Engineer: What is the target?

Analyst: A bacterial type II toxin of the RelE/ParE family. The nanobody's site spans a helix near the C-terminus, adjacent strands and loops.

Engineer: Here is the target: MSYKIIPTEYFKQQVRRLQKSYPHIRNDLKGLSKILRQNHKAGRALGRGIYKIRLKSSDIPKGKRGGYRVITYVVDEEQKIRLLTIYIKPKKTTITDDEIMRIVQKEGLI

And the starting nanobody, numbered sequentially: QVQLQESGGGLVQAGGSLRLSCAASGNISSISFMGWYRQAPGKEREFVAAITRSGLSVYADSVKGRFTISRDNAKNTVYLQMNSLKPEDTAVYYCASVLRYYWGQGTQVTVSS

Predicted complex (target, then binder):
């Protein structure tokens, strides 16, 4: 029925780092669960169950470019959505396949 | 709509070497990570090695230092060089898109003592 949303340890670490500069990040993340319950494959497909979701940051002034990017890994067979990482634009503009590979290996997902 | 075809398996003495190849065809633009899994009789499939398009490689602990994965992006082909083979490496080796979405047919590797 509904997919279980599972933050990885790496994701939690990135939230802690971002909170130092973006103190309302945890509140902003409440909207992510709602998005994913409505569409567990929300965002832009990056390949083979991996998606990138834009999430607004209440710590960035309205009208300015930026916001969070959340990388998810959706496993239909397990009905799980793993939150792999989060970053903020414009500080980080993109995520590479190498970064994703390192995360999934460390988290035991391969 | 991706086809993965393994080749290069066979029988080899312990301490020997083999090189496996995996050619990808079809809608390959959706393949970011390629790799190898293996399945010995009576065991679950286990991860062996994977490589990204840029050449970053990762390995299972059991094969580190003995196996090397590489890829030729122009040929859409991934290779697994297996050195210092042990009887424990005996398995059917499967090429896969990593995160286990597409699988090849498998190629048998048998390492005799």
């Amino acid at each position: 029925m509904s997919y279980k949303i599972i933050p990885t340890e790496y994701f939690k670490q990135q939230v802690r780092r971002l909170q130092k500069s973006y103190p309302h990040i945890r509140n902003d993340l409440k909207g992510l669960s709602k998005i994913l319950r409505q569409n567990h494959k929300a965002g832009r497909a990056l390949g083979r169950g991996i998606y990138k979701i834009r999430l607004k940051s209440s710590d960035i002034p309205k009208g300015k470019r930026g916001g969070y990017r959340v990388i998810t890994y959706v496993v239909d067979e397990e009905q799980k959505i793993r939150l792999l990482t989060i970053y903020i634009k414009p500080k980080k503009t993109t995520i590479t396949d190498d970064e994703i590979m390192r995360i999934v290996q460390k988290e035991g997902l391969i | 709509q991706v086809q993965l075809q393994e080749s290069g398996g066979g029988l080899v003495q312990a301490g020997g070497s083999l090189r496996l190849s995996c050619a990808a065809s079809g809608n390959i633009s959706s393949i970011s990570f390629m790799g190898w899994y293996r399945q010995a009789p009576g065991k679950e499939r286990e991860f062996v090695a994977a490589i990204t398009r840029s050449g970053l490689s990762v390995y299972a602990d059991s094969v580190k230092g003995r196996f090397t994965i590489s890829r030729d992006n122009a040929k859409n082909t991934v290779y697994l060089q297996m050195n210092s083979l042990k009887p424990e490496d005996t398995a059917v080796y499967y090429c896969a898109s990593v995160l286990r979405y597409y699988w090849g047919q498998g190629t048998q590797v048998t390492v005799s003592s």

Analyst: All structures and effects here come from computation, not experiment.

Engineer: What does R100F in CDR3 do?

Analyst: It is predicted to be tolerated. The binder's Arg100 has no stable contact, while phenylalanine rests against the target's Gly47 and Arg48, to no clear benefit. The start remains the working design.

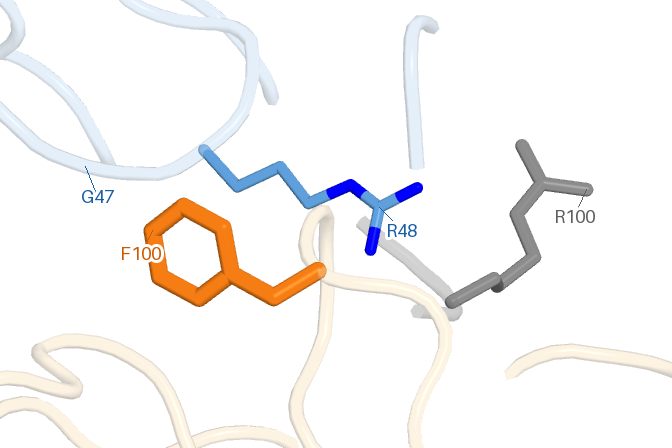
R100F near target Gly47 and Arg48, with the old binder overlaid on the new pose (old side chain gray, new orange, target blue). Here and below, any dashes link polar atoms that lie close in one sampled model; the text counts only contacts that most of the models share.

Engineer: And S30T in CDR1 with S54Q/Y59F in CDR2?

Analyst: That variant ranks lower. Originally, the binder's Ser30 and Ser54 hydrogen-bond to target Arg48 and Asp98 respectively, and its Tyr59 grazes target Gln105. The variant cannot be placed reliably, and no single substitution can be blamed.

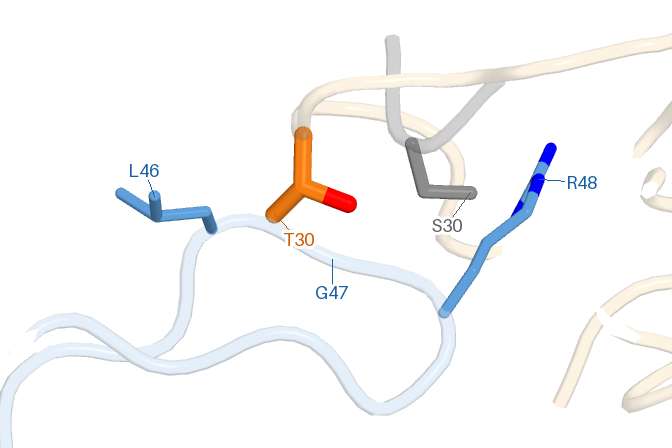
S30T beside target Leu46, Gly47 and Arg48.

Engineer: What about F33G in CDR1?

Analyst: It is predicted to be severely damaging. The binder's Phe33 lies against Asp97, Ile100 and Met101 on the target helix. Glycine removes that nonpolar surface, which may be why no dependable pose emerges.

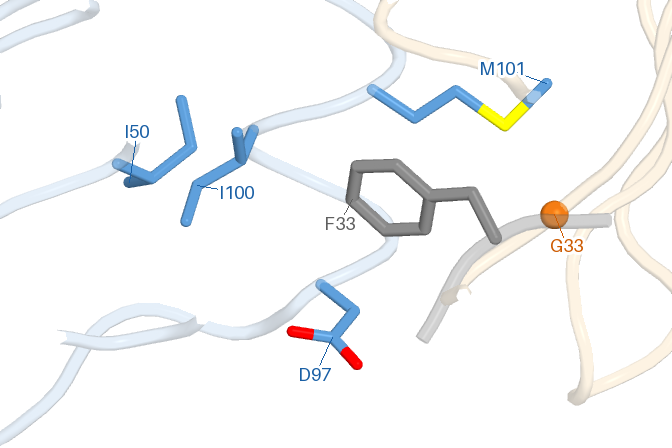
F33G with target Ile50, Asp97, Ile100 and Met101.

Engineer: And F33D?

Analyst: It also ranks far lower, with its placement uncertain. Aspartate would put a negative charge on a largely hydrophobic patch beside the target's Asp97, probably a poor substitute for the ring.

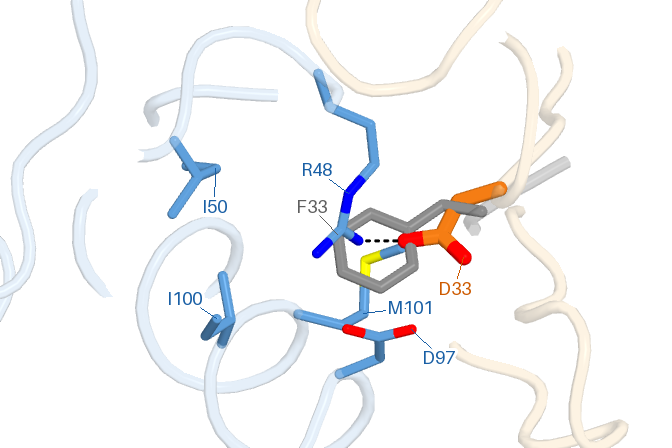
F33D with target Asp97, Ile100 and Met101.

Engineer: How does S54F fare?

Analyst: It underperforms badly in silico and yields no trustworthy pose. Phenylalanine cannot make the serine's side-chain hydrogen bond to target Asp98, and its bulk may fit poorly on this acidic stretch.

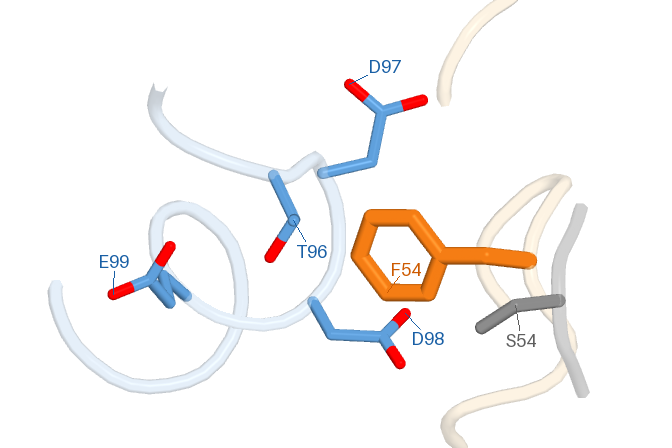
S54F overlaid on the earlier pose, near target Asp97, Asp98 and Glu99.

Engineer: What happens with L99Q in CDR3?

Analyst: It is computed to be highly unfavorable. The binder's Leu99 leans on the target's Tyr73. The new pose is unresolved, but a polar amide plausibly suits that aromatic surface less well. The start still stands.

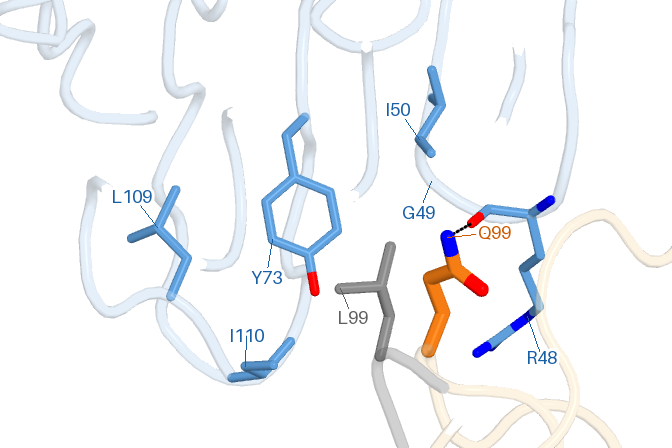
L99Q among target Ile50, Tyr73, Leu109 and Ile110.

Engineer: And S32K in CDR1?

Analyst: It is predicted to be advantageous and becomes the working design. Serine only hydrogen-bonds to target Asp97. Lysine forms a salt bridge there, hydrogen-bonds to the target's Leu46 backbone, and lies along Leu46, Gly47 and Ile50. Its reach and charge seem to let it engage both helix and strand.

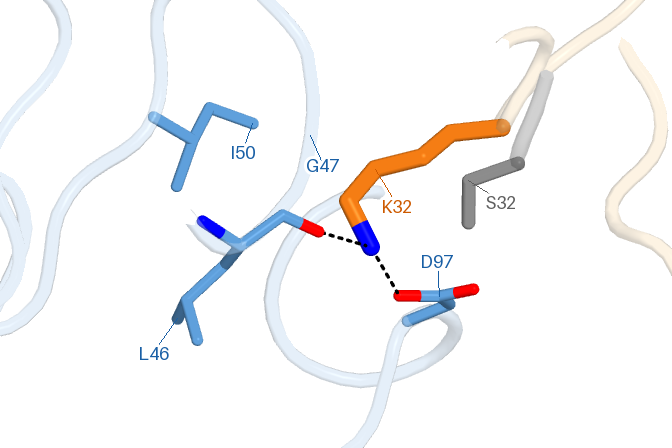
S32K with target Leu46, Gly47, Ile50 and Asp97.

Engineer: What does adding S29R, also in CDR1, do?

Analyst: The ranking barely moves. Neither serine nor arginine keeps a contact with the target, so the extra charge apparently has no partner. It is not kept.

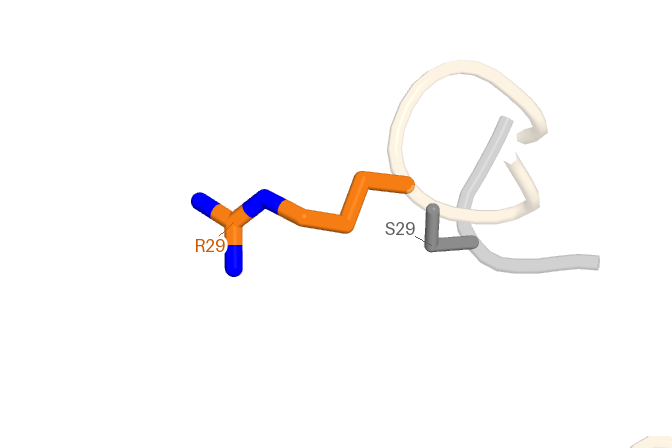
S29R, with no target residue close enough to draw.

Engineer: How about F33L?

Analyst: It ranks lower. Of the ring's partners, leucine keeps only target Met101, losing Asp97 and Ile100. Elsewhere, the binder's Leu99 trades target Val104 for Ile50, and its Thr52 and Tyr101 gain packing. Hydrophobicity alone seems insufficient, so the ring's breadth probably matters.

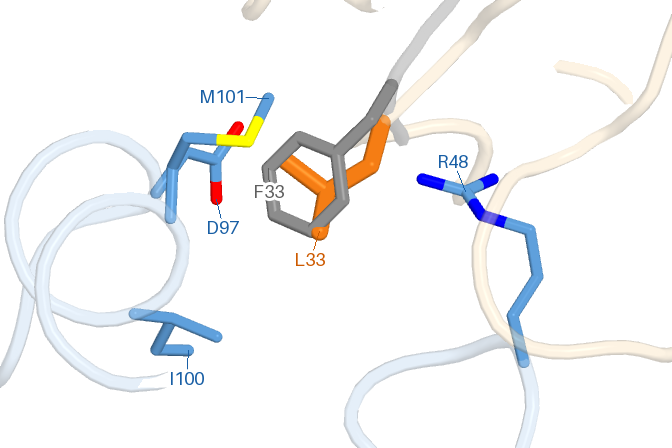
F33L with target Asp97, Ile100 and Met101.

Engineer: And V58I in CDR2?

Analyst: It is computed to be neutral. Isoleucine preserves valine's contacts with target Met101 and Gln105 and also reaches Ile110. Meanwhile, the binder's Tyr101 replaces its Arg100 against target Arg48. With no net gain, valine stays.

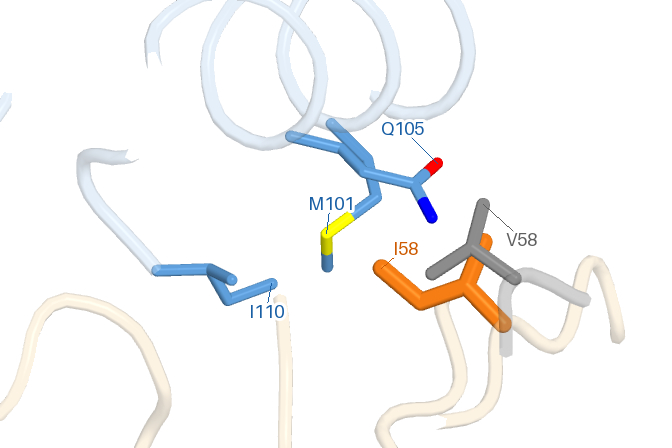
V58I with target Met101, Gln105 and Ile110.

Engineer: What about R100F now that Lys32 is present?

Analyst: Again it is predicted to be tolerated, and it is not adopted. Here the binder's Arg100 lies against target Arg48, whereas phenylalanine merely brushes target Leu109. That arginine contact appears dispensable.

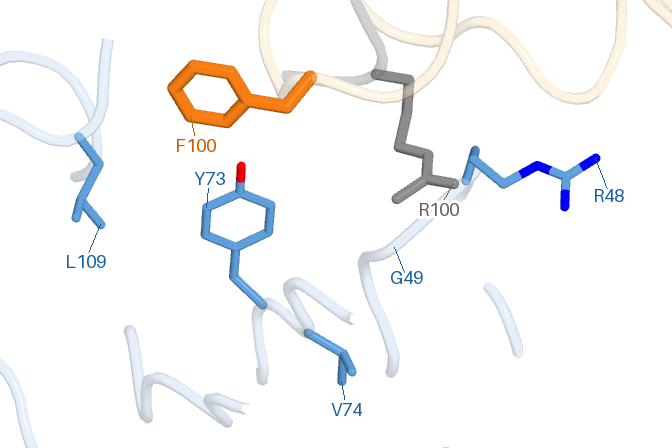
R100F near target Arg48, Tyr73 and Leu109.

Engineer: And F33G/L56V/R100K, across all three CDRs?

Analyst: That variant ranks far lower and lacks a reliable pose. It removes the ring, shortens the binder's Leu56, which covers target Asp98, Met101 and Arg102, and keeps a positive charge at binder position 100. F33G alone is severely damaging in the starting design and could suffice, so the others cannot be judged.

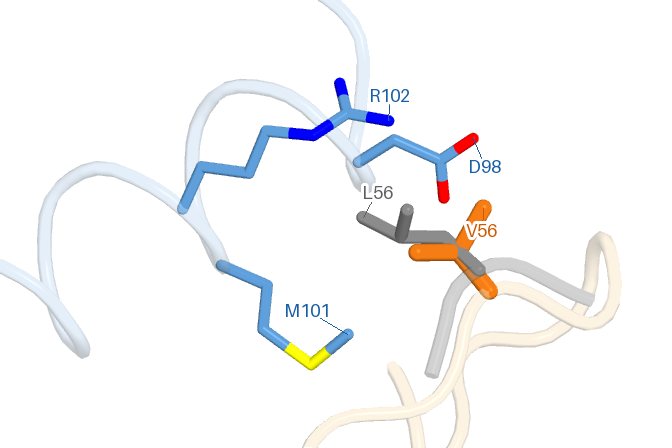
L56V with target Asp98, Met101 and Arg102.

Engineer: What does R100T do?

Analyst: It outperforms the working design in silico and joins S32K. Threonine sits against target Arg48 just as arginine does, so the contacts leave the gain unexplained. Charge removal alone is an unlikely reason, since phenylalanine brings no benefit.

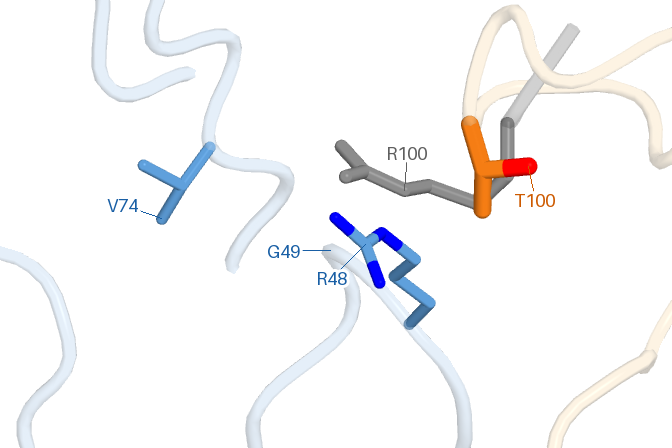
R100T near target Arg48, Gly49 and Val74.

Engineer: How does S30D/K32P/T100R compare?

Analyst: It is computed to be unfavorable and is dropped. Proline touches only target Gly47, giving up lysine's salt bridge to Asp97 and hydrogen bond to Leu46, although the binder's Arg53 takes over both. The binder's Asp30 and Arg100 only skim the target, and its Leu56 leaves target Met101. Undoing two helpful substitutions is a plausible cause, but neither is isolated here.

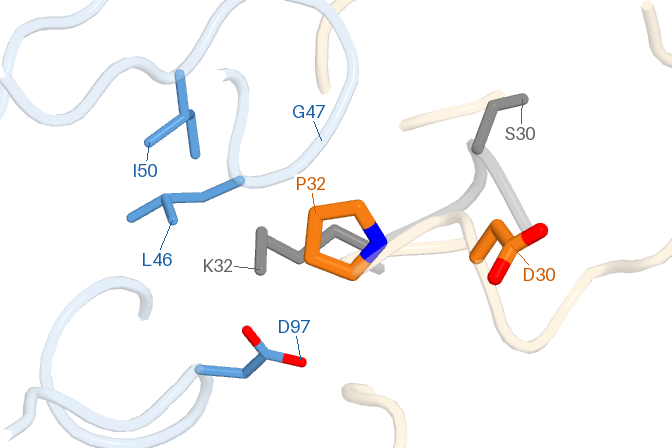
K32P and S30D near target Leu46, Gly47, Ile50 and Asp97.

Engineer: And I28S/S30D in CDR1 with Y101G in CDR3?

Analyst: That variant ranks higher, and all three enter the working design. Binder position 28 has no lasting contact either way. Where Ser30 only grazes the target, Asp30 hydrogen-bonds to the backbone of target Arg48. Binder position 101 stays marginal, brushing target Tyr73 before and Arg48 after.

The binder's Thr100 gains a backbone hydrogen bond to Arg48, and its Tyr102 settles against that residue, while its Leu99 loses a backbone hydrogen bond to Tyr73. A closer fit around Arg48 may explain the gain, but no substitution can be credited alone.

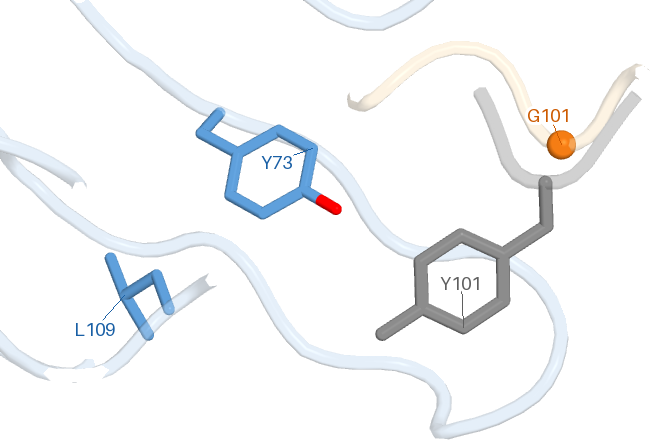
Y101G near target Tyr73 and Leu109.

Engineer: What about Y102E in CDR3?

Analyst: It underperforms by a wide margin in silico. Glutamate replaces tyrosine's packing on target Arg48 with a salt bridge, but the binder's Asp30 and Thr100 lose their hydrogen bonds to that arginine. The binder's Leu99 regains its bond to target Tyr73, evidently not enough. The ring may help hold Arg48 in place in a way that charge pairing does not.

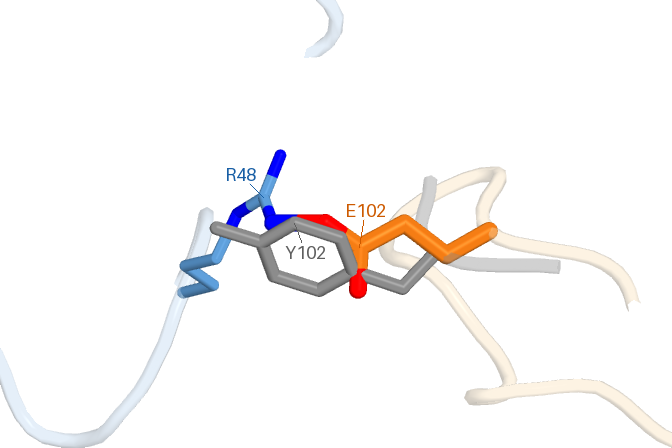
Y102E beside target Arg48.

Engineer: Which design is best overall?

Analyst: The one carrying I28S/S30D/S32K/R100T/Y101G, which ranks far higher than the start and has a confidently predicted interface: QVQLQESGGGLVQAGGSLRLSCAASGNSSDIKFMGWYRQAPGKEREFVAAITRSGLSVYADSVKGRFTISRDNAKNTVYLQMNSLKPEDTAVYYCASVLTGYWGQGTQVTVSS

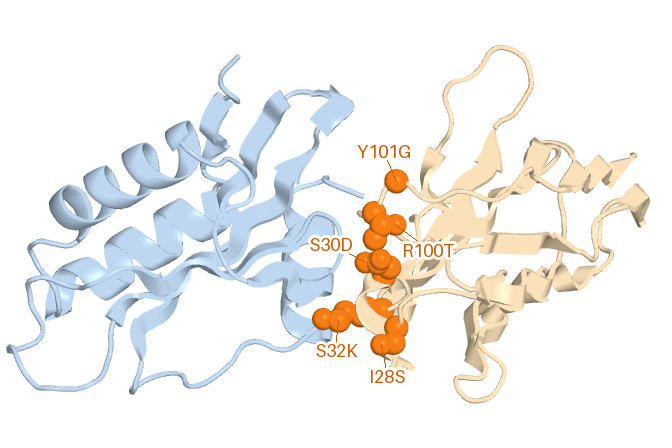
The final complex, with the target pale blue, the binder pale orange and side chains that differ from the start as orange spheres.

Engineer: So what does this target want from a binder?

Analyst: Along the target helix, the predictions favor a broad aromatic ring at binder position 33 over Ile100 and Met101, lysine at 32 pairing with Asp97, and a small hydrogen-bonding side chain at 54 facing Asp98. The binder's Thr52, Leu56 and Val58 also surround target Met101.

Beside the helix, they favor hydrophobic leucine at binder position 99 against target Tyr73, Val104 and Ile110. Around target Arg48, they favor threonine at binder position 100 and tyrosine at 102, with Asp30 supported only as part of a combination.

They argue against shrinking or charging the binder's Phe33, putting a bulky ring at 54, making 99 polar, or trading its Tyr102 for a salt bridge.